# Reading mutations in a minibinder against a Bacillota phage tail protein

The target is a phage tail protein from Bacillota, possibly a single domain of it: MAGIASMGIKLNYKTKTVTTLTEIANVMDVPEIGGKPEKIDVTVLTDTLKKSIFGVKDMGDLEFTLLFDNSTETSNYRVLKALEVAKTLVSFEISYPDGTKQAFDAYINVSMNAAKVNEAITFKMSCALQSEITTTNPTP

The starting design is a 68-residue minibinder: HHQLQQQLYNLQKQFFEVNQEKFEKKRRGREEGSEKLEAEAIVLKAQLKQMQKEIAELMKKIEKAKNQ

The site combines a helical face of the target (Val79, Ala82, Leu83, Val85, Ala86), a strand (Tyr13, Thr15) and loops (Val18, Thr20, Thr22, Glu73, Thr74). The binder's second helix makes most of the contacts, while its first helix sets binder Val18 against target Val18.

All structures and outcomes here are computed by prediction, not measured. Each design is made from the running best, initially the starting design, and compared with it.

## Glutamine in place of Glu40

Binder Glu40, on the second helix, only grazes target Ala86. What happens when its charge is removed?

Result: The design ranks far lower, and the prediction cannot place the binder with confidence. So faint a contact does not explain the loss.

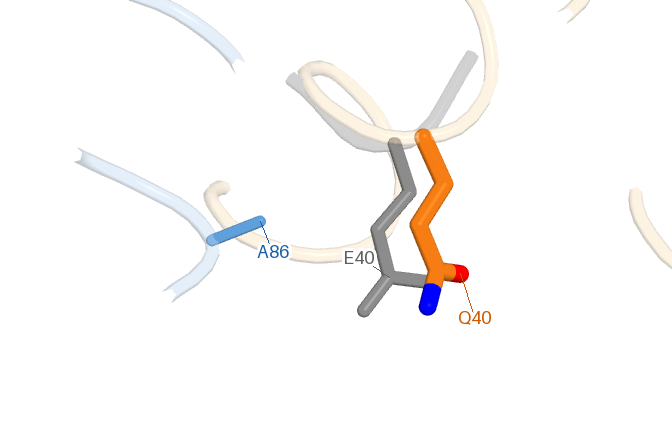
Glutamine (orange) in place of binder Glu40 (gray), with target Ala86 in blue. Throughout, dashed lines are the polar contacts of just the one model drawn; a bond that most other predictions lack is treated as absent in the text.

## Aspartate in place of Glu40

Aspartate keeps the binder's negative charge near target Ala86, on a shorter side chain. How does it compare?

Result: It comes out behind in the prediction. Asp40 brushes target Ala86 and Thr88, and binder Lys36 now rests on Ala86. The loss is milder than with glutamine, suggesting that charge matters as well as reach.

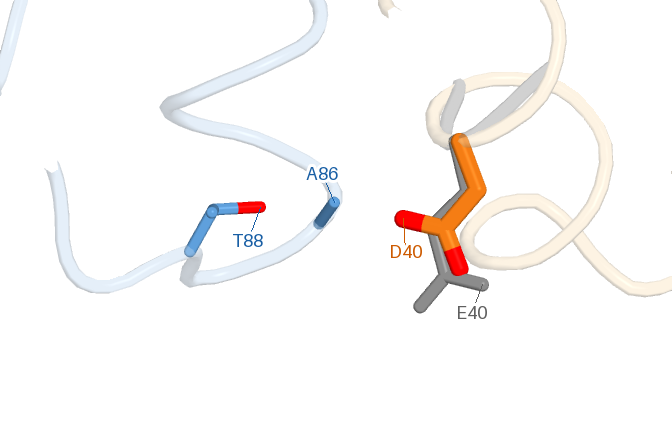
Aspartate in place of binder Glu40, with target Ala86 and Thr88.

## Histidine in place of Ala46

Binder Ala46, on the second helix, sits against target Val79. What does a larger, polar ring do here?

Result: The modelled interface deteriorates sharply. His46 hydrogen-bonds to target Tyr13 and touches Thr22, Thr74 and Val79, but the binder shifts. It gains contacts with target Thr17, Tyr13 and Val18, while binder Ala39 leaves target Val85, binder Val43 leaves target Ala82, and the two Val18 residues part. The ring probably cannot fit the original pose.

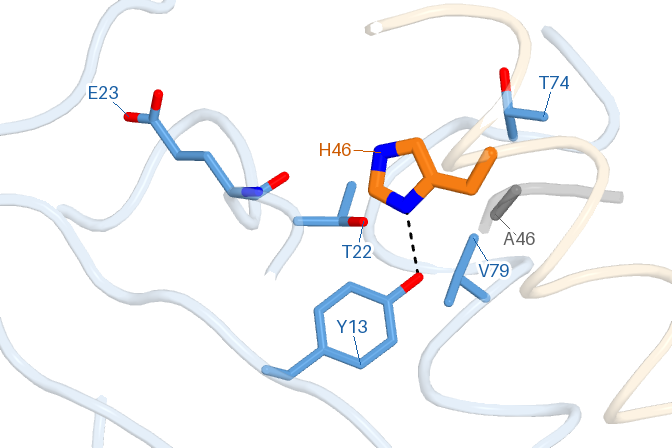
Histidine in place of binder Ala46, with target Tyr13, Thr22, Thr74 and Val79.

## Isoleucine in place of Leu11, lysine in place of Gln47

Binder Leu11, on the first helix, skims target Thr20. Binder Gln47, on the second, lies against target Tyr13 and Val18 and hydrogen-bonds to Thr15. How do these mutations fare together?

Result: The design falls far behind in the prediction, with no reliable pose. A charged amine may be a poor substitute for the amide, though neither mutation is tested alone.

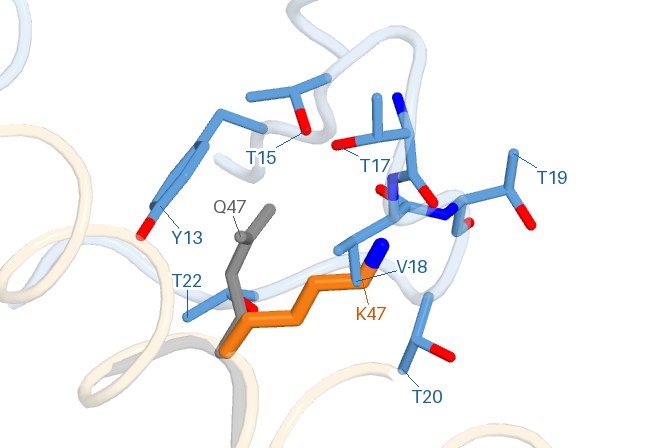
Lysine in place of binder Gln47, laid onto the earlier pose, with target Tyr13, Thr15 and Val18.

## Methionine in place of Gln47

Methionine is roughly glutamine's size but nonpolar. How does it suit the binder position facing target Tyr13, Thr15 and Val18?

Result: Binding is predicted to be much weaker, and the binder's placement is uncertain. Methionine cannot reproduce the amide's hydrogen bond to Thr15, a likely cause.

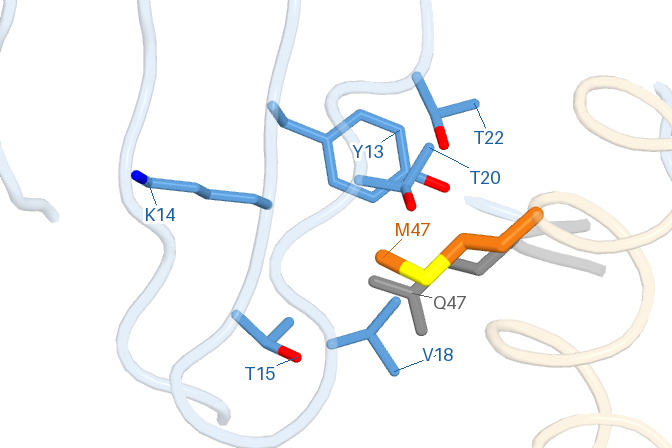
Methionine in place of binder Gln47, with target Tyr13, Thr15 and Val18.

## Alanine in place of Glu40, glutamine in place of Lys49

On the binder's second helix, Glu40 grazes target Ala86, while Lys49 lies along target Thr74 and hydrogen-bonds to it. What follows when both become neutral?

Result: The design ranks far lower and has no dependable pose. Either lost charge, or the shorter reach toward Thr74, could be responsible.

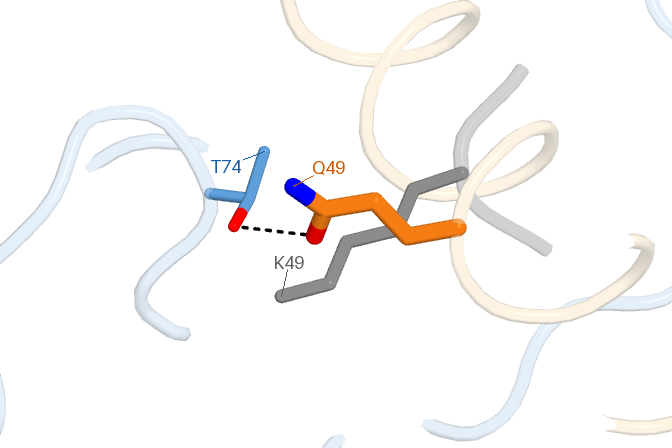
Glutamine in place of binder Lys49, with target Thr74.

## Aspartate in place of Glu35, threonine in place of Met51

At opposite ends of the second helix's contact face, binder Glu35 meets target Val85 and binder Met51 meets target Thr20. What does shortening both do?

Result: The pair is expected to reduce affinity greatly. Both new side chains hardly reach their partners, so lost packing at either end is a plausible cause.

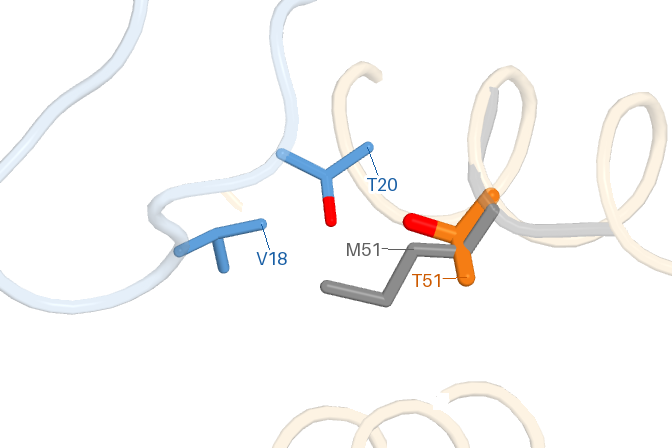
Threonine in place of binder Met51, with target Val18 and Thr20.

## Tyrosine in place of Ile42, serine in place of Met51

Binder Ile42, on the second helix, presses on target Ala82, and binder Met51 on target Thr20. What if the first grows and the second shrinks?

Result: The design comes out far behind, and the prediction settles on no clear pose. Tyrosine may crowd the target helix, or serine may give up packing; the effects cannot be separated.

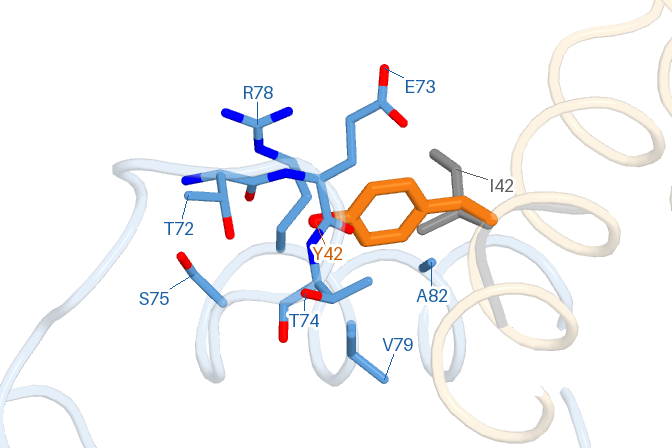
Tyrosine in place of binder Ile42, laid onto the earlier pose, with target Arg78, Val79 and Ala82.

## Isoleucine in place of Lys36

Binder Lys36, on the second helix, hydrogen-bonds to the backbone of target Ala86. How does a branched hydrocarbon compare?

Result: The modelled interface improves, and this design replaces the start as the running best. Ile36 only brushes target Val85 and Ala86. Perhaps a nonpolar group suits these nonpolar neighbours, and the hydrogen bond adds little.

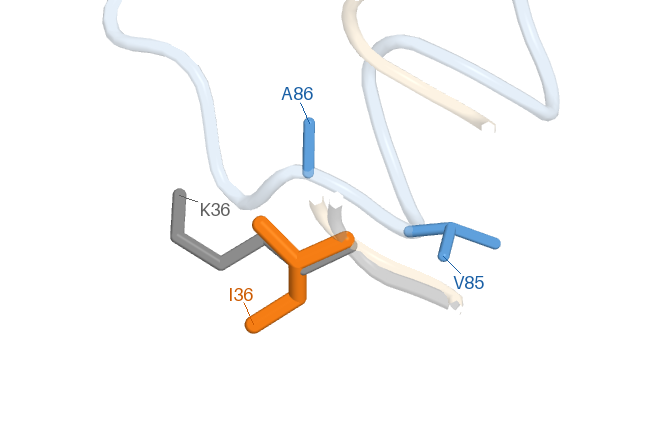
Isoleucine in place of binder Lys36, with target Val85 and Ala86.

## Isoleucine in place of Gln47

In the running best, binder Gln47 touches target Tyr13 and Val18 and hydrogen-bonds to both Thr15 and the Val18 backbone. What does isoleucine do here?

Result: The design ranks far lower. Of those partners Ile47 keeps only Val18, and the two Val18 residues separate, although binder Gln14 gains a hydrogen bond to target Thr19. Losing the amide's hydrogen bonds probably matters most.

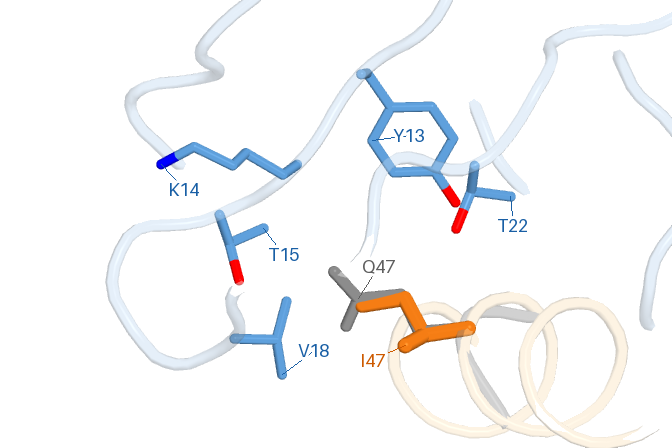
Isoleucine in place of binder Gln47, with target Tyr13, Thr15 and Val18.

## Alanine in place of Leu44

Binder Leu44, on the second helix, makes glancing contact with target Val18. What does trimming it do?

Result: The design is predicted to bind more weakly. Ala44 has no lasting target contact, though binder Met51 now reaches target Val18. Leucine may help shield that valine or support the binder's fold.

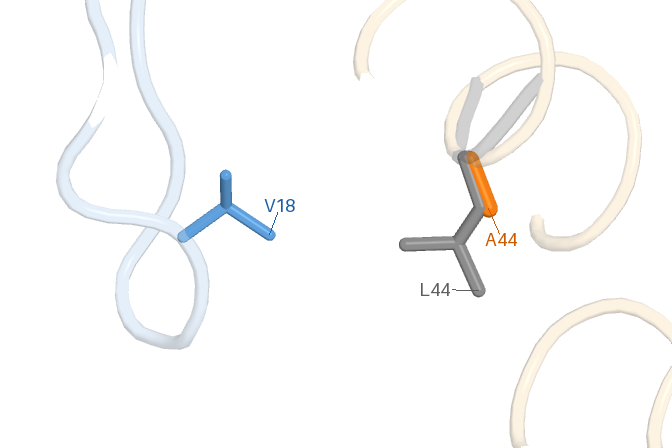
Alanine in place of binder Leu44, with target Val18.

## Aspartate in place of Glu54

Binder Glu54, farther along the second helix, lightly touches target Thr20 and Leu21. How does a shorter acid fare?

Result: It comes out ahead in the prediction and joins Ile36 in the running best. Asp54 just grazes Leu21, and binder Met51 loses its packing against target Thr20. These contacts leave the gain unexplained.

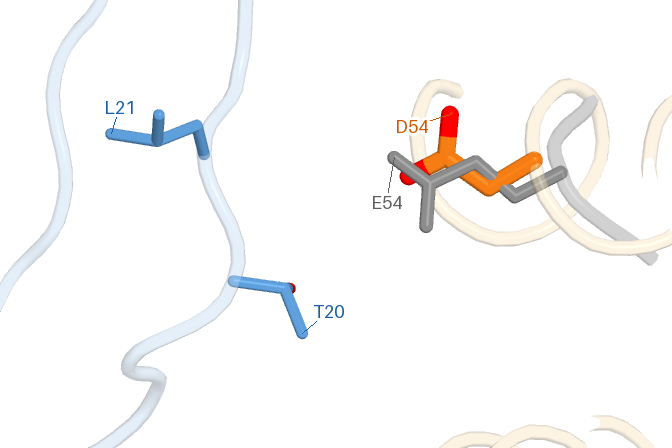
Aspartate in place of binder Glu54, with target Thr20 and Leu21.

## Serine in place of His1, leucine in place of Gln14

Binder His1, at the chain's tip, has no stable target contact. Binder Gln14, on the first helix, skims target Thr19 and Thr20. What comes of changing both?

Result: The design ranks higher, and both mutations enter the running best. Ser1 still has no steady partner, and Leu14 brushes Thr20. Leucine might stabilize the helix, but neither mutation can be credited alone.

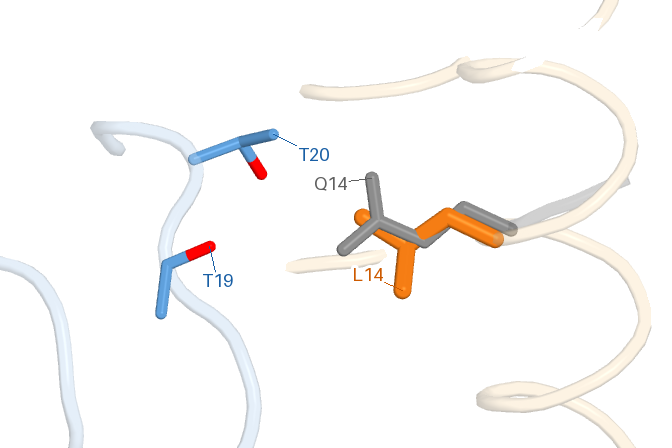
Leucine in place of binder Gln14, with target Thr19 and Thr20.

## Methionine in place of Ile36, phenylalanine in place of Gln50

On the binder's second helix, Ile36 grazes target Val85 and Ala86, while Gln50 rests on target Thr22 and hydrogen-bonds to the Glu23 backbone. How do these nonpolar replacements perform?

Result: The modelled interface deteriorates greatly. Met36 meets Ala86, Phe50 covers Thr22 and Glu23, and binder Leu11, Ala39 and Met51 gain packing. However, hydrogen bonds to target Glu23, Thr15 and Thr74 disappear, as does the contact between the Val18 residues. The added packing apparently cannot repay those losses.

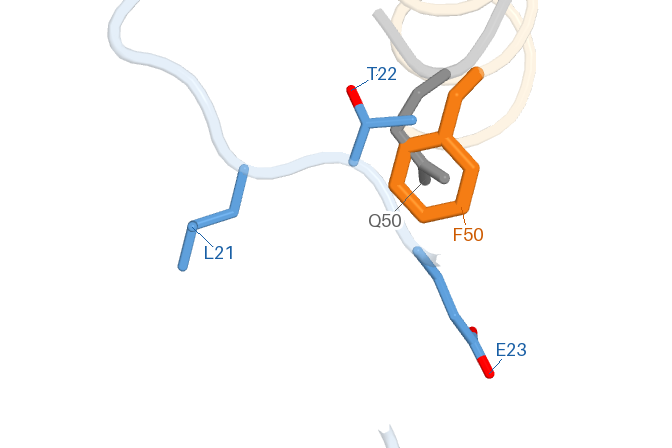
Phenylalanine in place of binder Gln50, with target Leu21, Thr22 and Glu23.

## Asparagine in place of Glu35

Binder Glu35 lies against target Val85. What is the effect of a shorter, neutral side chain?

Result: Predicted binding is much weaker. Asn35 scarcely reaches Val85 and the Val18 residues part, despite new packing by binder Leu11, Ile42 and Met51 on target Val18, Arg78 and Thr20, respectively. As with the design containing Asp35, insufficient length is a possible reason.

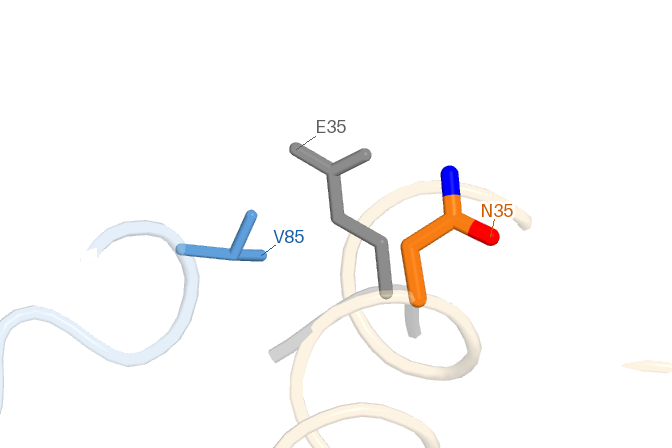
Asparagine in place of binder Glu35, with target Val85.

## Phenylalanine in place of Leu14

Binder Leu14 only brushes target Thr20. What does an aromatic ring change?

Result: The design ranks about level with the running best, which keeps leucine. Phe14 settles against target Val18 and Thr20, so extra packing at this edge seems to add little.

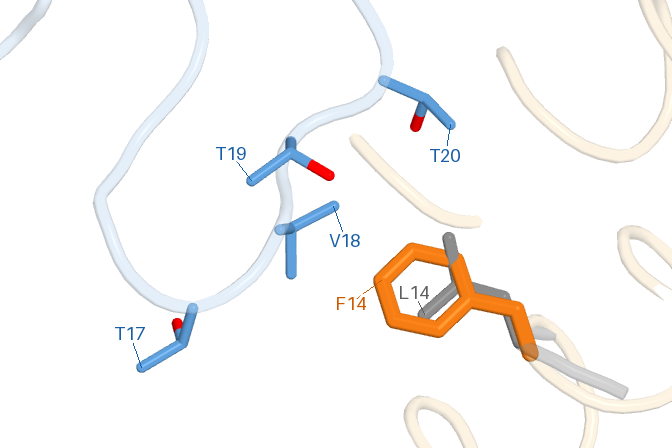
Phenylalanine in place of binder Leu14, with target Val18 and Thr20.

## Isoleucine in place of Glu40

Binder Glu40 grazes nonpolar target Ala86, as binder Ile36 does. How does a second isoleucine fare there?

Result: It finishes far behind in the prediction, without a trustworthy pose. Every design with a neutral residue here loses its pose, which suggests a role for the charge, although no salt bridge is seen.

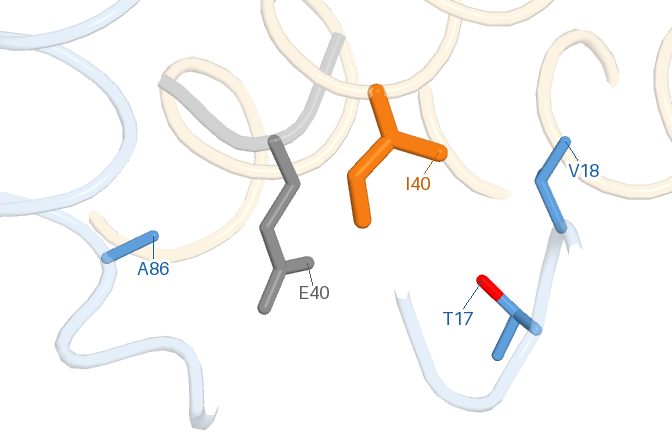
Isoleucine in place of binder Glu40, laid onto the earlier pose, with target Thr17, Val18 and Ala86.

## Methionine in place of Gln47, in the updated binder

Binder Gln47 still contacts target Tyr13 and Val18 and hydrogen-bonds to Thr15. How does methionine do alongside the mutations carried forward?

Result: It is again expected to reduce affinity sharply, and no convincing pose emerges. Gains elsewhere apparently do not replace the amide.

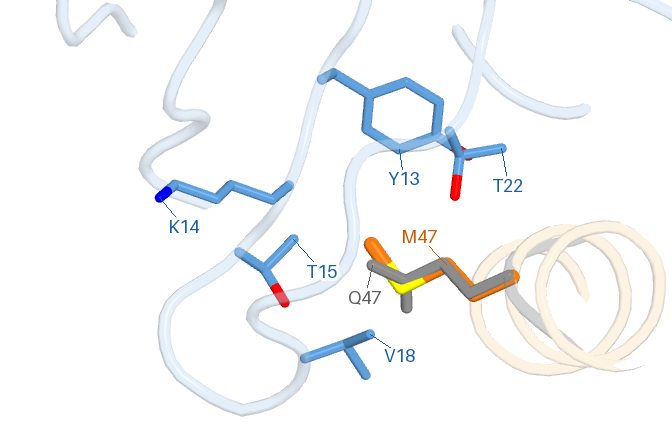
Methionine in place of binder Gln47, with target Tyr13, Thr15, Val18 and Thr22.

## The overall best design

The best design has serine in place of His1, leucine in place of Gln14, isoleucine in place of Lys36 and aspartate in place of Glu54: SHQLQQQLYNLQKLFFEVNQEKFEKKRRGREEGSEILEAEAIVLKAQLKQMQKDIAELMKKIEKAKNQ

It ranks far higher than the start, and its interface is predicted with confidence.

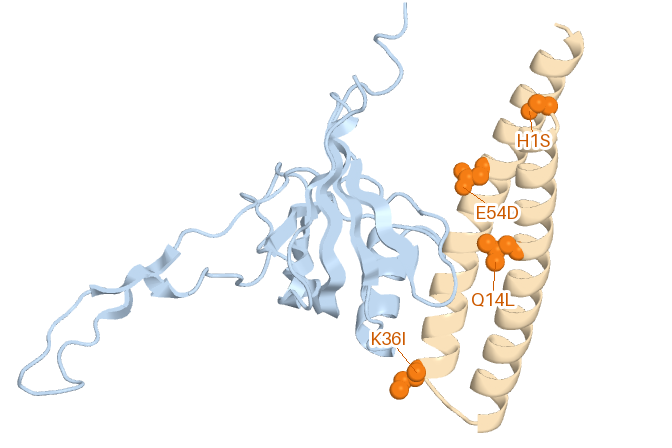
The final complex, with the target pale blue, the binder pale orange and the side chains that differ from the start as orange spheres.

## What this target wants from a binder

The predictions favor a helix with a compact nonpolar face: binder Ala39, Ile42, Val43 and Ala46 against target Val79, Ala82, Leu83 and Val85, with position 46 kept small. Long polar side chains flank that face. Binder Gln47 hydrogen-bonds to target Thr15, and every replacement tried ranks far lower. Binder Lys49 and Gln50 hydrogen-bond to target Thr74 and the Glu23 backbone, and binder Lys45 forms a salt bridge with target Glu73, though none of these three is tested alone.

The predictions also favor glutamate at binder positions 35 and 40 and leucine at 44, even where contact looks slight. They disfavor shortening these residues, crowding the central face, or trading its flanking hydrogen bonds for nonpolar bulk. The predicted gains come from the binder's margins: Ile36, Asp54, and Leu14 together with Ser1.